# Recognition of an XRE Family Regulator by an Antibody Fv

The target, an XRE family transcriptional regulator or one domain of it: MSTIILMEPRRAADCGQQLKFIAEALNLRQIDLAHVYQIDRQDLGKAYHGQKMIPARCVHAHMLLLELAHRRVTSQEVA

The starting Fv: VH: QVQLVQSGAEVKKPGASVKVSCKAFGYTFTDFLMHWVRQAPGQGLEWVGWIWPLYGITNYAQKFQGRVTMTRDTSISTAYMELSRLRSDDTAVYYCARIGDDNDAFAIWGQGTMVTVSS VL: DIQMTQSPSSVSASVGDRVTIACRASESVYDDLNWYQQRPGKAPQLLIYAASSLQSGVPSRFSGSGSGTDFTLTINSLQPEDFATYYCQQLYGVVLTFGGGTKLEIK

Modelled complex:
Amino acid sequence: MSTIILMEPRRAADCGQQLKFIAEALNLRQIDLAHVYQIDRQDLGKAYHGQKMIPARCVHAHMLLLELAHRRVTSQEVA
Amino acid sequence: QVQLVQSGAEVKKPGASVKVSCKAFGYTFTDFLMHWVRQAPGQGLEWVGWIWPLYGITNYAQKFQGRVTMTRDTSISTAYMELSRLRSDDTAVYYCARIGDDNDAFAIWGQGTMVTVSS
Amino acid sequence: DIQMTQSPSSVSASVGDRVTIACRASESVYDDLNWYQQRPGKAPQLLIYAASSLQSGVPSRFSGSGSGTDFTLTINSLQPEDFATYYCQQLYGVVLTFGGGTKLEIK
Repeated sequence: MSTIILMEPRRAADCGQQLKFIAEALNLRQIDLAHVYQIDRQDLGKAYHGQKMIPARCVHAHMLLLELAHRRVTSQEVA
Repeated sequence: QVQLVQSGAEVKKPGASVKVSCKAFGYTFTDFLMHWVRQAPGQGLEWVGWIWPLYGITNYAQKFQGRVTMTRDTSISTAYMELSRLRSDDTAVYYCARIGDDNDAFAIWGQGTMVTVSS
Repeated sequence: DIQMTQSPSSVSASVGDRVTIACRASESVYDDLNWYQQRPGKAPQLLIYAASSLQSGVPSRFSGSGSGTDFTLTINSLQPEDFATYYCQQLYGVVLTFGGGTKLEIK
């Protein structure tokens, strides 16, 4: 896993890397991410693969999930 | 074996509340959303909502917003669905369900909990 | 919300028959369409996921086809244990919806 950017993404590629990190850390599949972000599966898939940004309305949830994912990974590494 | 085991049947009067439980076995409870689906006698299936057990985040179908509360206790791998201000058309079997390990479909269902609302 | 319309609402058929059940979505759900079987008094059981993929343990006489808005469940060589109600379901949208069901009765 590449070094993950913990700041609001400015490029679709960075957003996609963050979504993959969130999914792996929180053990969510793309269908679960779509439900949690409350966007349809095609839009989530495009964002997941770095083809587009997540919708602006999702940014707060995205940043929270990114922080939670990072905390879970660092907690597992200490343990 | 992955299994969902639900609480027993309930009989309630209109205006009361009911809380159905769904205990998860054989997998990490916090790794999957838990969905709730109901079925009135002789009727089809109706999605009620989901809870994300890891964080307690929920999403409810609009029809149930304001009357349903989904919670969980991660220490006993159990999800709950509470429905308030019951009326006769809430009479249904309530199921918990989870997506399968290898698919994006409800491969895993609880046995169902019959909730009967009658005067 | 994406509405799922099943047809027919019921069908009567004989053992050995081929039965086809249709499901139509009000907008494209791509291949995010599942089929369930429900026997009386039992929880639903997954038959088909992703429009055409057979769930493990499901007999090969069951098959699914379609994409977009129009989907079909086919049962080849109907068996006595196949009388049940069948539901389609989409997981494409934010709100999950089921079809109204098709009750299969054996003559």

The site combines helices and loops and offers two kinds of surface. Target Leu26, Leu28, Val36, Leu65 and Leu68 form a hydrophobic patch, met by the aromatic residues of CDR-H2. Target Arg29, Asp40, Arg41 and Gln42 form a polar region, met by CDR-H3, CDR-L1 and CDR-L3.

Antibody residues are labelled VH or VL and numbered sequentially along each chain. Each round compares one variant with the parent, the best design so far. All structures and binding outcomes here come from computation on predicted interfaces, not from measurement.

## Round 1: VH L54G

Owing to VH L54G, the complex is predicted to weaken sharply. VH Leu54, in CDR-H2, only grazes target Leu26 and Arg72, yet the glycine variant cannot be placed reliably on the target. Such light contacts hardly explain the loss, although glycine may loosen a loop that carries several aromatic contact residues. The parent keeps leucine.

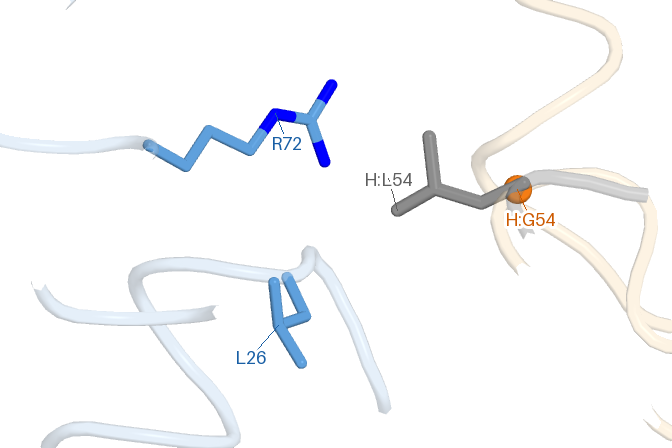
VH L54G overlaid on the parent's pose, with the old side chain in gray, the new residue in orange and target Leu26 and Arg72 in blue. Each close-up shows one of several predicted models, with close polar atoms joined by dashes; some don't hold up in repeat predictions, and the text doesn't count them.

## Round 2: VL Y30H

Following VL Y30H, the Fv is expected to bind the target more weakly. In CDR-L1, VL Tyr30 rests against target Gln42. Histidine trades that packing for a hydrogen bond, and VL Tyr92 gains another to the same glutamine. The broader tyrosine ring seems to be worth more than the new bonds, which must compete with water. Tyrosine stays.

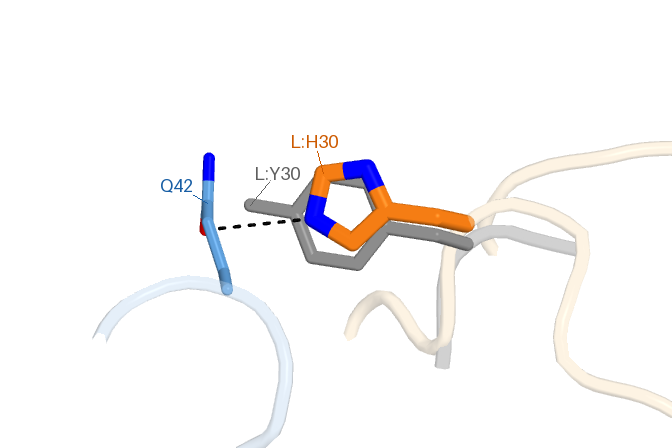
VL Y30H beside target Gln42.

## Round 3: VH D104S

The bottom line on VH D104S is much poorer predicted binding. VH Asp104, in CDR-H3, forms salt bridges with target Arg29 and Arg41 and lies against Ile31. With serine, no dependable binding geometry emerges. A short, neutral side chain presumably cannot replace a carboxylate that draws together two positive groups, and the change is dropped.

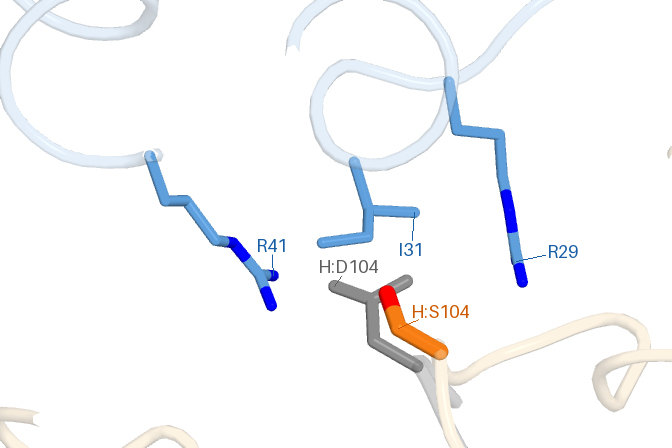
VH D104S overlaid on the parent's pose, with target Arg29, Ile31 and Arg41.

## Round 4: VH H35L

Owing to VH H35L, the modelled complex weakens greatly. VH His35, in CDR-H1, makes only marginal contact with the target's own His35, but leucine leaves the Fv's placement uncertain. That contact does not account for the result; the polar ring may instead help organize the antibody's binding surface. The parent is unchanged.

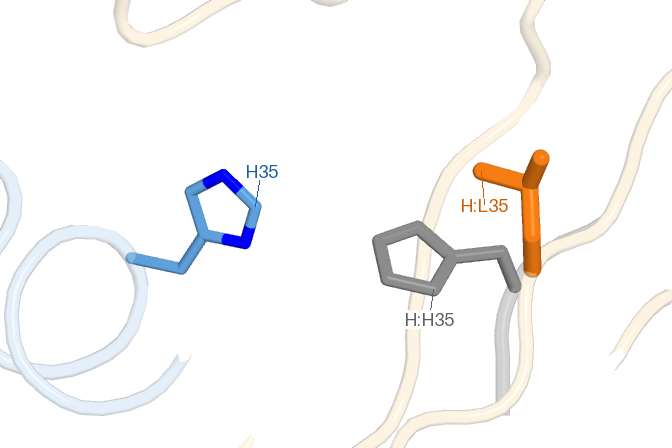
VH H35L overlaid on the parent's pose, with target His35.

## Round 5: VH D31N

Following VH D31N, the Fv is predicted to bind more strongly. At this CDR-H1 position, aspartate and asparagine both touch target Asn27 and hydrogen-bond to it. Elsewhere, VH Leu54 now settles against target Arg72.

An amide can both donate and accept hydrogen bonds, and it sheds water more readily than a carboxylate. That may suit a neutral partner such as target Asn27, though the added leucine contact could also contribute. This variant becomes the parent.

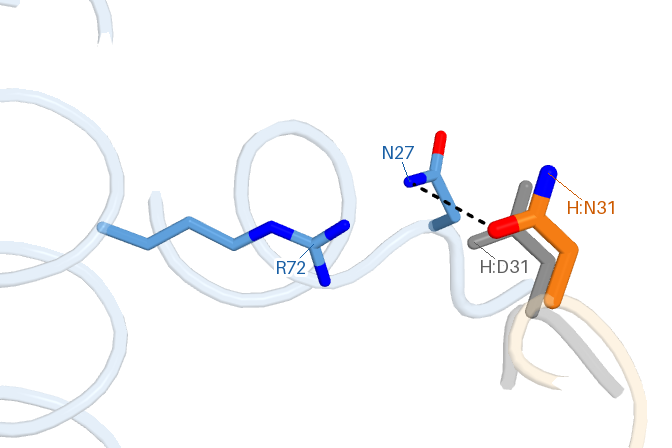
VH D31N with target Asn27 and Arg72.

## Round 6: VH A105G

For VH A105G, the computed result is far poorer binding. VH Ala105, in CDR-H3, has no persistent contact with the target, so lost contacts cannot explain why the variant lacks a well-defined bound position. One possibility is that glycine frees the backbone next to VH Asp104 and unsettles its salt bridges. Alanine is retained.

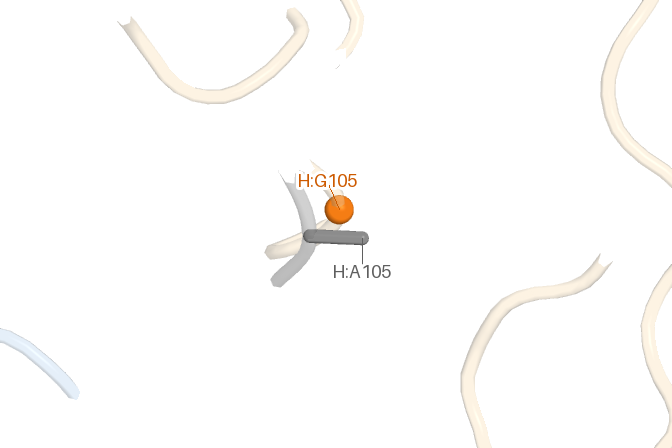
VH A105G overlaid on the parent's pose, with no target residue close enough to draw.

## Round 7: VH L54H

Owing to VH L54H, the complex is expected to weaken severely. In the current parent, VH Leu54 lies against target Arg72; the histidine variant gives no trustworthy arrangement. Both glycine and histidine thus fare badly here, which suggests that this part of CDR-H2 needs an aliphatic side chain of leucine's shape. Leucine remains.

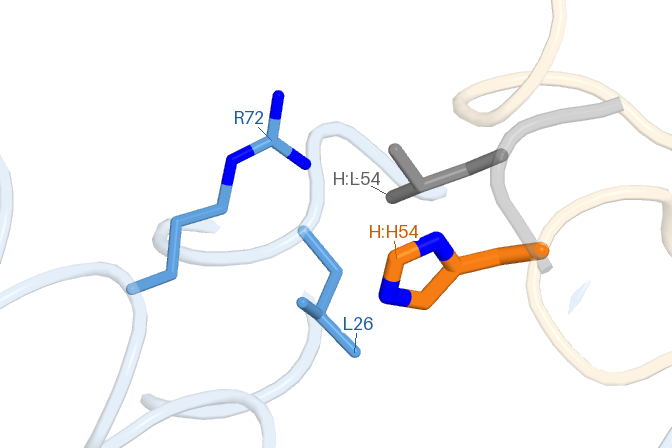
VH L54H with target Leu26 and Arg72.

## Round 8: VH W52K

Following VH W52K, the Fv is predicted to bind far more weakly. VH Trp52, in CDR-H2, covers target Leu26, Leu28, Val36 and Leu65, and the lysine variant finds no convincing fit. The likely cause is the exchange of a broad ring for a narrow, charged chain on a patch that offers no countercharge. The change is set aside.

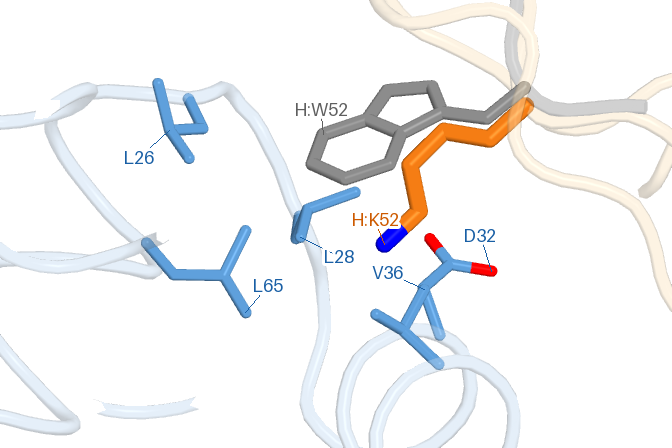
VH W52K overlaid on the parent's pose, with target Leu26, Leu28, Asp32, Val36 and Leu65.

## Round 9: VH L33Y

The bottom line on VH L33Y is a large loss of predicted binding. VH Leu33, in CDR-H1, sits against Asp32 on a target helix. With tyrosine, the complex cannot be modelled with confidence. The longer, rigid ring may simply lack room against the helix, and the parent keeps leucine.

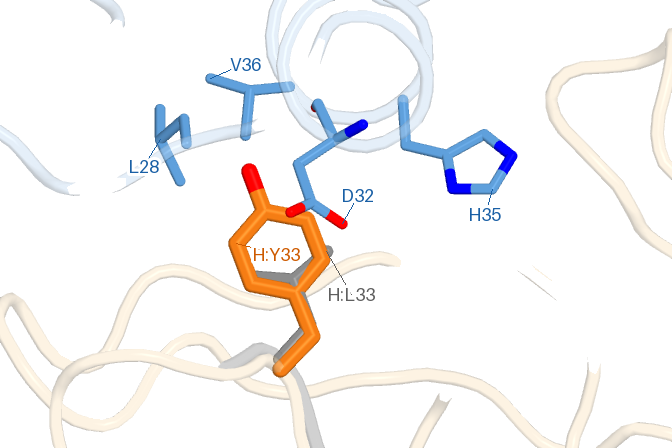
VH L33Y overlaid on the parent's pose, with target Leu28, Asp32, His35 and Val36.

## Round 10: VH D101Y

Owing to VH D101Y, the modelled complex weakens. VH Asp101, in CDR-H3, hydrogen-bonds through its backbone to target Arg29. Tyrosine merely brushes that arginine, and VH Ile99 loses its contact with it too. A side chain can therefore matter even where the backbone makes the bond: added bulk may shift the loop, and the lost negative charge may have helped attract the arginine. Aspartate stays.

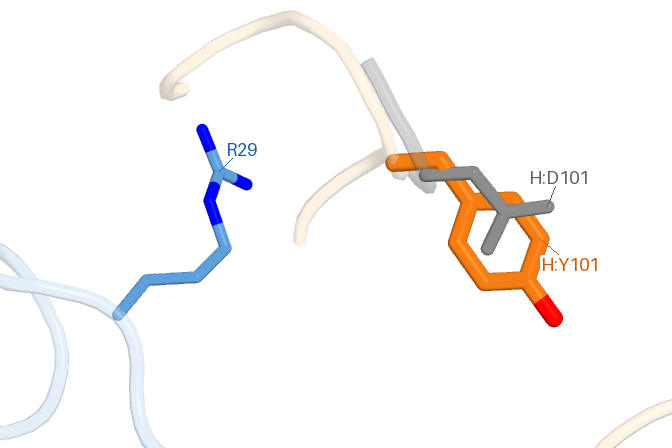
VH D101Y beside target Arg29.

## Round 11: VH I99Q

Following VH I99Q, the Fv is expected to bind much more weakly. VH Ile99, in CDR-H3, gives target Arg29 a nonpolar surface to lie against, while the glutamine variant has no reliable placement. A flexible, polar side chain probably supports the arginine and the surrounding loop less well than branched isoleucine. The change is not kept.

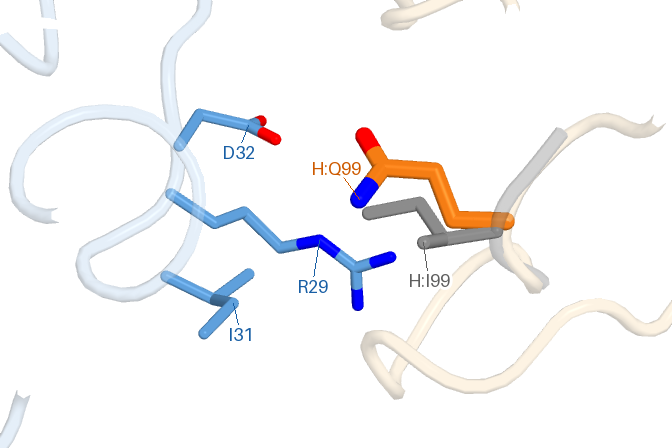
VH I99Q overlaid on the parent's pose, with target Arg29, Ile31 and Asp32.

## Round 12: VL Y92H

For VL Y92H, the computed result is greatly improved binding. In the parent, VL Tyr92 of CDR-L3 lies along target Asp40, Arg41 and Gln42, with a hydrogen bond to Asp40 and a backbone-to-backbone bond with Arg41. Histidine preserves all of this except the packing against Arg41.

The gains appear elsewhere. VL Asp32 adds a hydrogen bond to target Gln42, and VH Leu33 and VH His35 both pack against target His35. The smaller ring may allow both antibody chains to seat more closely. This variant, which also carries VH D31N, becomes the parent.

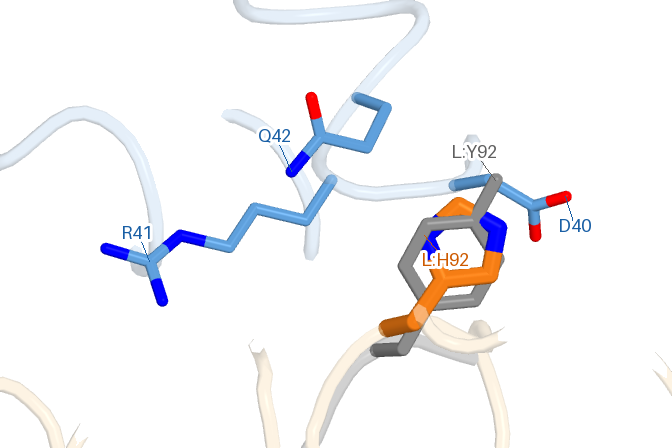
VL Y92H with target Asp40, Arg41 and Gln42.

## Round 13: VL Q55E

With VL Q55E, the complex is predicted to stay about as stable as before. Neither glutamine nor glutamate at this CDR-L2 position makes a lasting contact with the target, so the added charge apparently has little to act on. The parent retains glutamine.

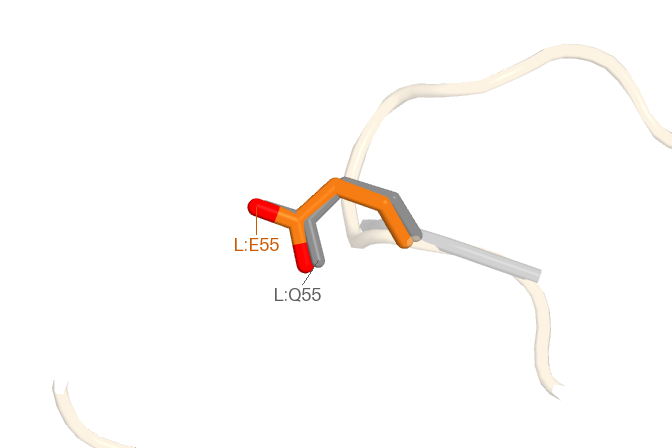
VL Q55E, with no target residue close enough to draw.

## Round 14: VH D104Q

Following VH D104Q, the Fv is expected to bind more weakly. Glutamine still touches target Ile31 and adds a hydrogen bond to its backbone, but the salt bridges to Arg29 and Arg41 disappear. VH Gly100 and VH Asn103 lose their backbone bonds to target Arg29, and neither VH residue 104 nor VL Leu91 packs against target Arg41 any longer.

Target Arg29 instead meets the backbone of VH Asn31 and lies against VH Phe32, evidently without making up the difference. Serine and glutamine both fall short of their parents, which points to negative charge as the property that matters. Aspartate is retained.

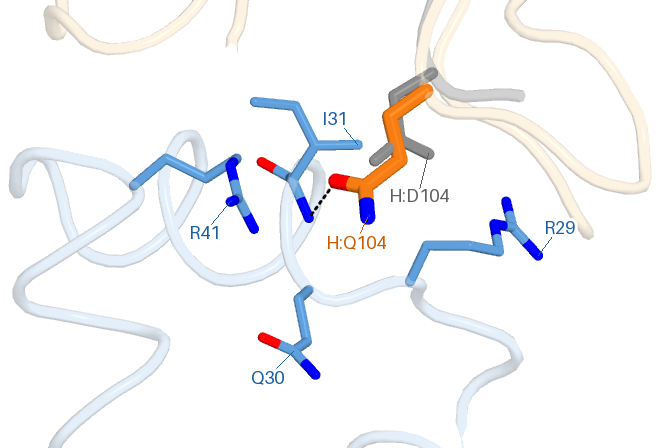
VH D104Q with target Arg29, Gln30, Ile31 and Arg41.

## Round 15: VH I99P

The bottom line on VH I99P is much poorer predicted binding. The isoleucine that supports target Arg29 is removed, and no credible bound arrangement results. Proline is nonpolar, but it restricts the backbone and lacks an amide hydrogen. Taken with the glutamine result, this suggests a need for isoleucine's shape as well as its nonpolar character. The parent stands.

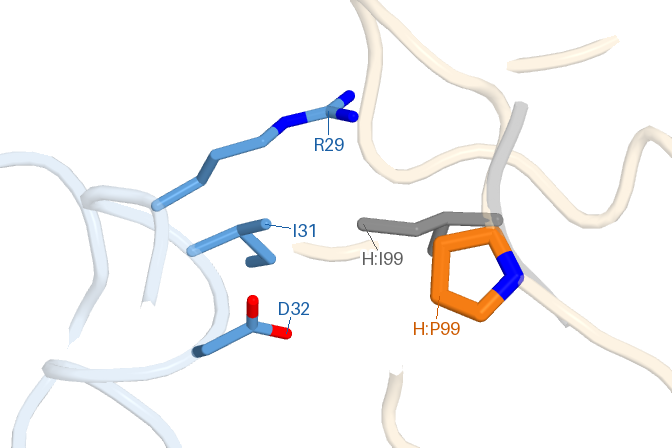
VH I99P overlaid on the parent's pose, with target Arg29, Ile31 and Asp32.

## The resulting design

The highest-ranked design is the round 12 variant, carrying VH D31N and VL Y92H: VH: QVQLVQSGAEVKKPGASVKVSCKAFGYTFTNFLMHWVRQAPGQGLEWVGWIWPLYGITNYAQKFQGRVTMTRDTSISTAYMELSRLRSDDTAVYYCARIGDDNDAFAIWGQGTMVTVSS VL: DIQMTQSPSSVSASVGDRVTIACRASESVYDDLNWYQQRPGKAPQLLIYAASSLQSGVPSRFSGSGSGTDFTLTINSLQPEDFATYYCQQLHGVVLTFGGGTKLEIK

Its predicted binding is far better than that of the starting Fv, and its interface is modelled with confidence. In this structure VH Asn31 still touches target Asn27, though without the hydrogen bond seen in round 5. VL Glu27 lies near the like-charged target Asp40, a possible repulsion that no round tests.

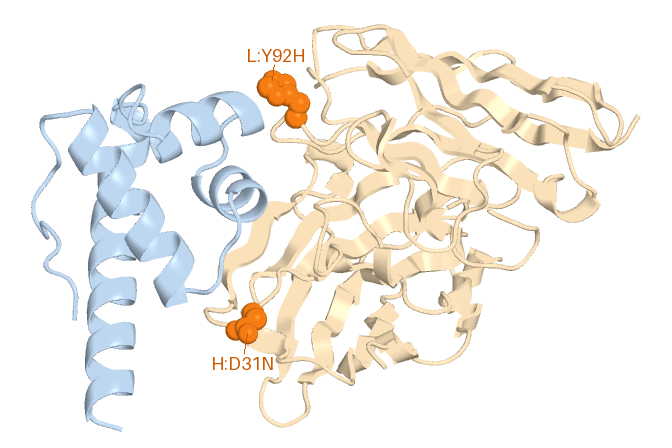
The whole final complex, with the target in pale blue, the Fv in pale orange and the side chains that differ from the start as orange spheres.

## What this target wants from a binder

On the hydrophobic patch, the predictions favor broad nonpolar surfaces: tryptophan at VH 52, accompanied by the untested VH Trp50 and VH Tyr55, with leucine at VH 54 against target Arg72. For target Arg29 and Arg41, they favor a carboxylate at VH 104 that bridges both. VH Ile99 and the backbone of VH Gly100, Asp101 and Asn103 further hold Arg29, while VL Asp32 pairs with Arg41.

Around target Asp40 to Gln42, the preferred ring depends on position, with histidine favored at VL 92 and tyrosine at VL 30. Opposite target Asn27, a neutral amide at VH 31 ranks above the acid.

The predictions disfavor neutralizing VH 104, putting lysine on the hydrophobic patch, introducing bulky tyrosine at VH 33 or VH 101, and replacing VH Ile99 with glutamine or proline. They also argue against treating a residue as dispensable because it has little target contact, since the changes tried at VH His35, VH Leu54 and VH Ala105 all carry large predicted costs.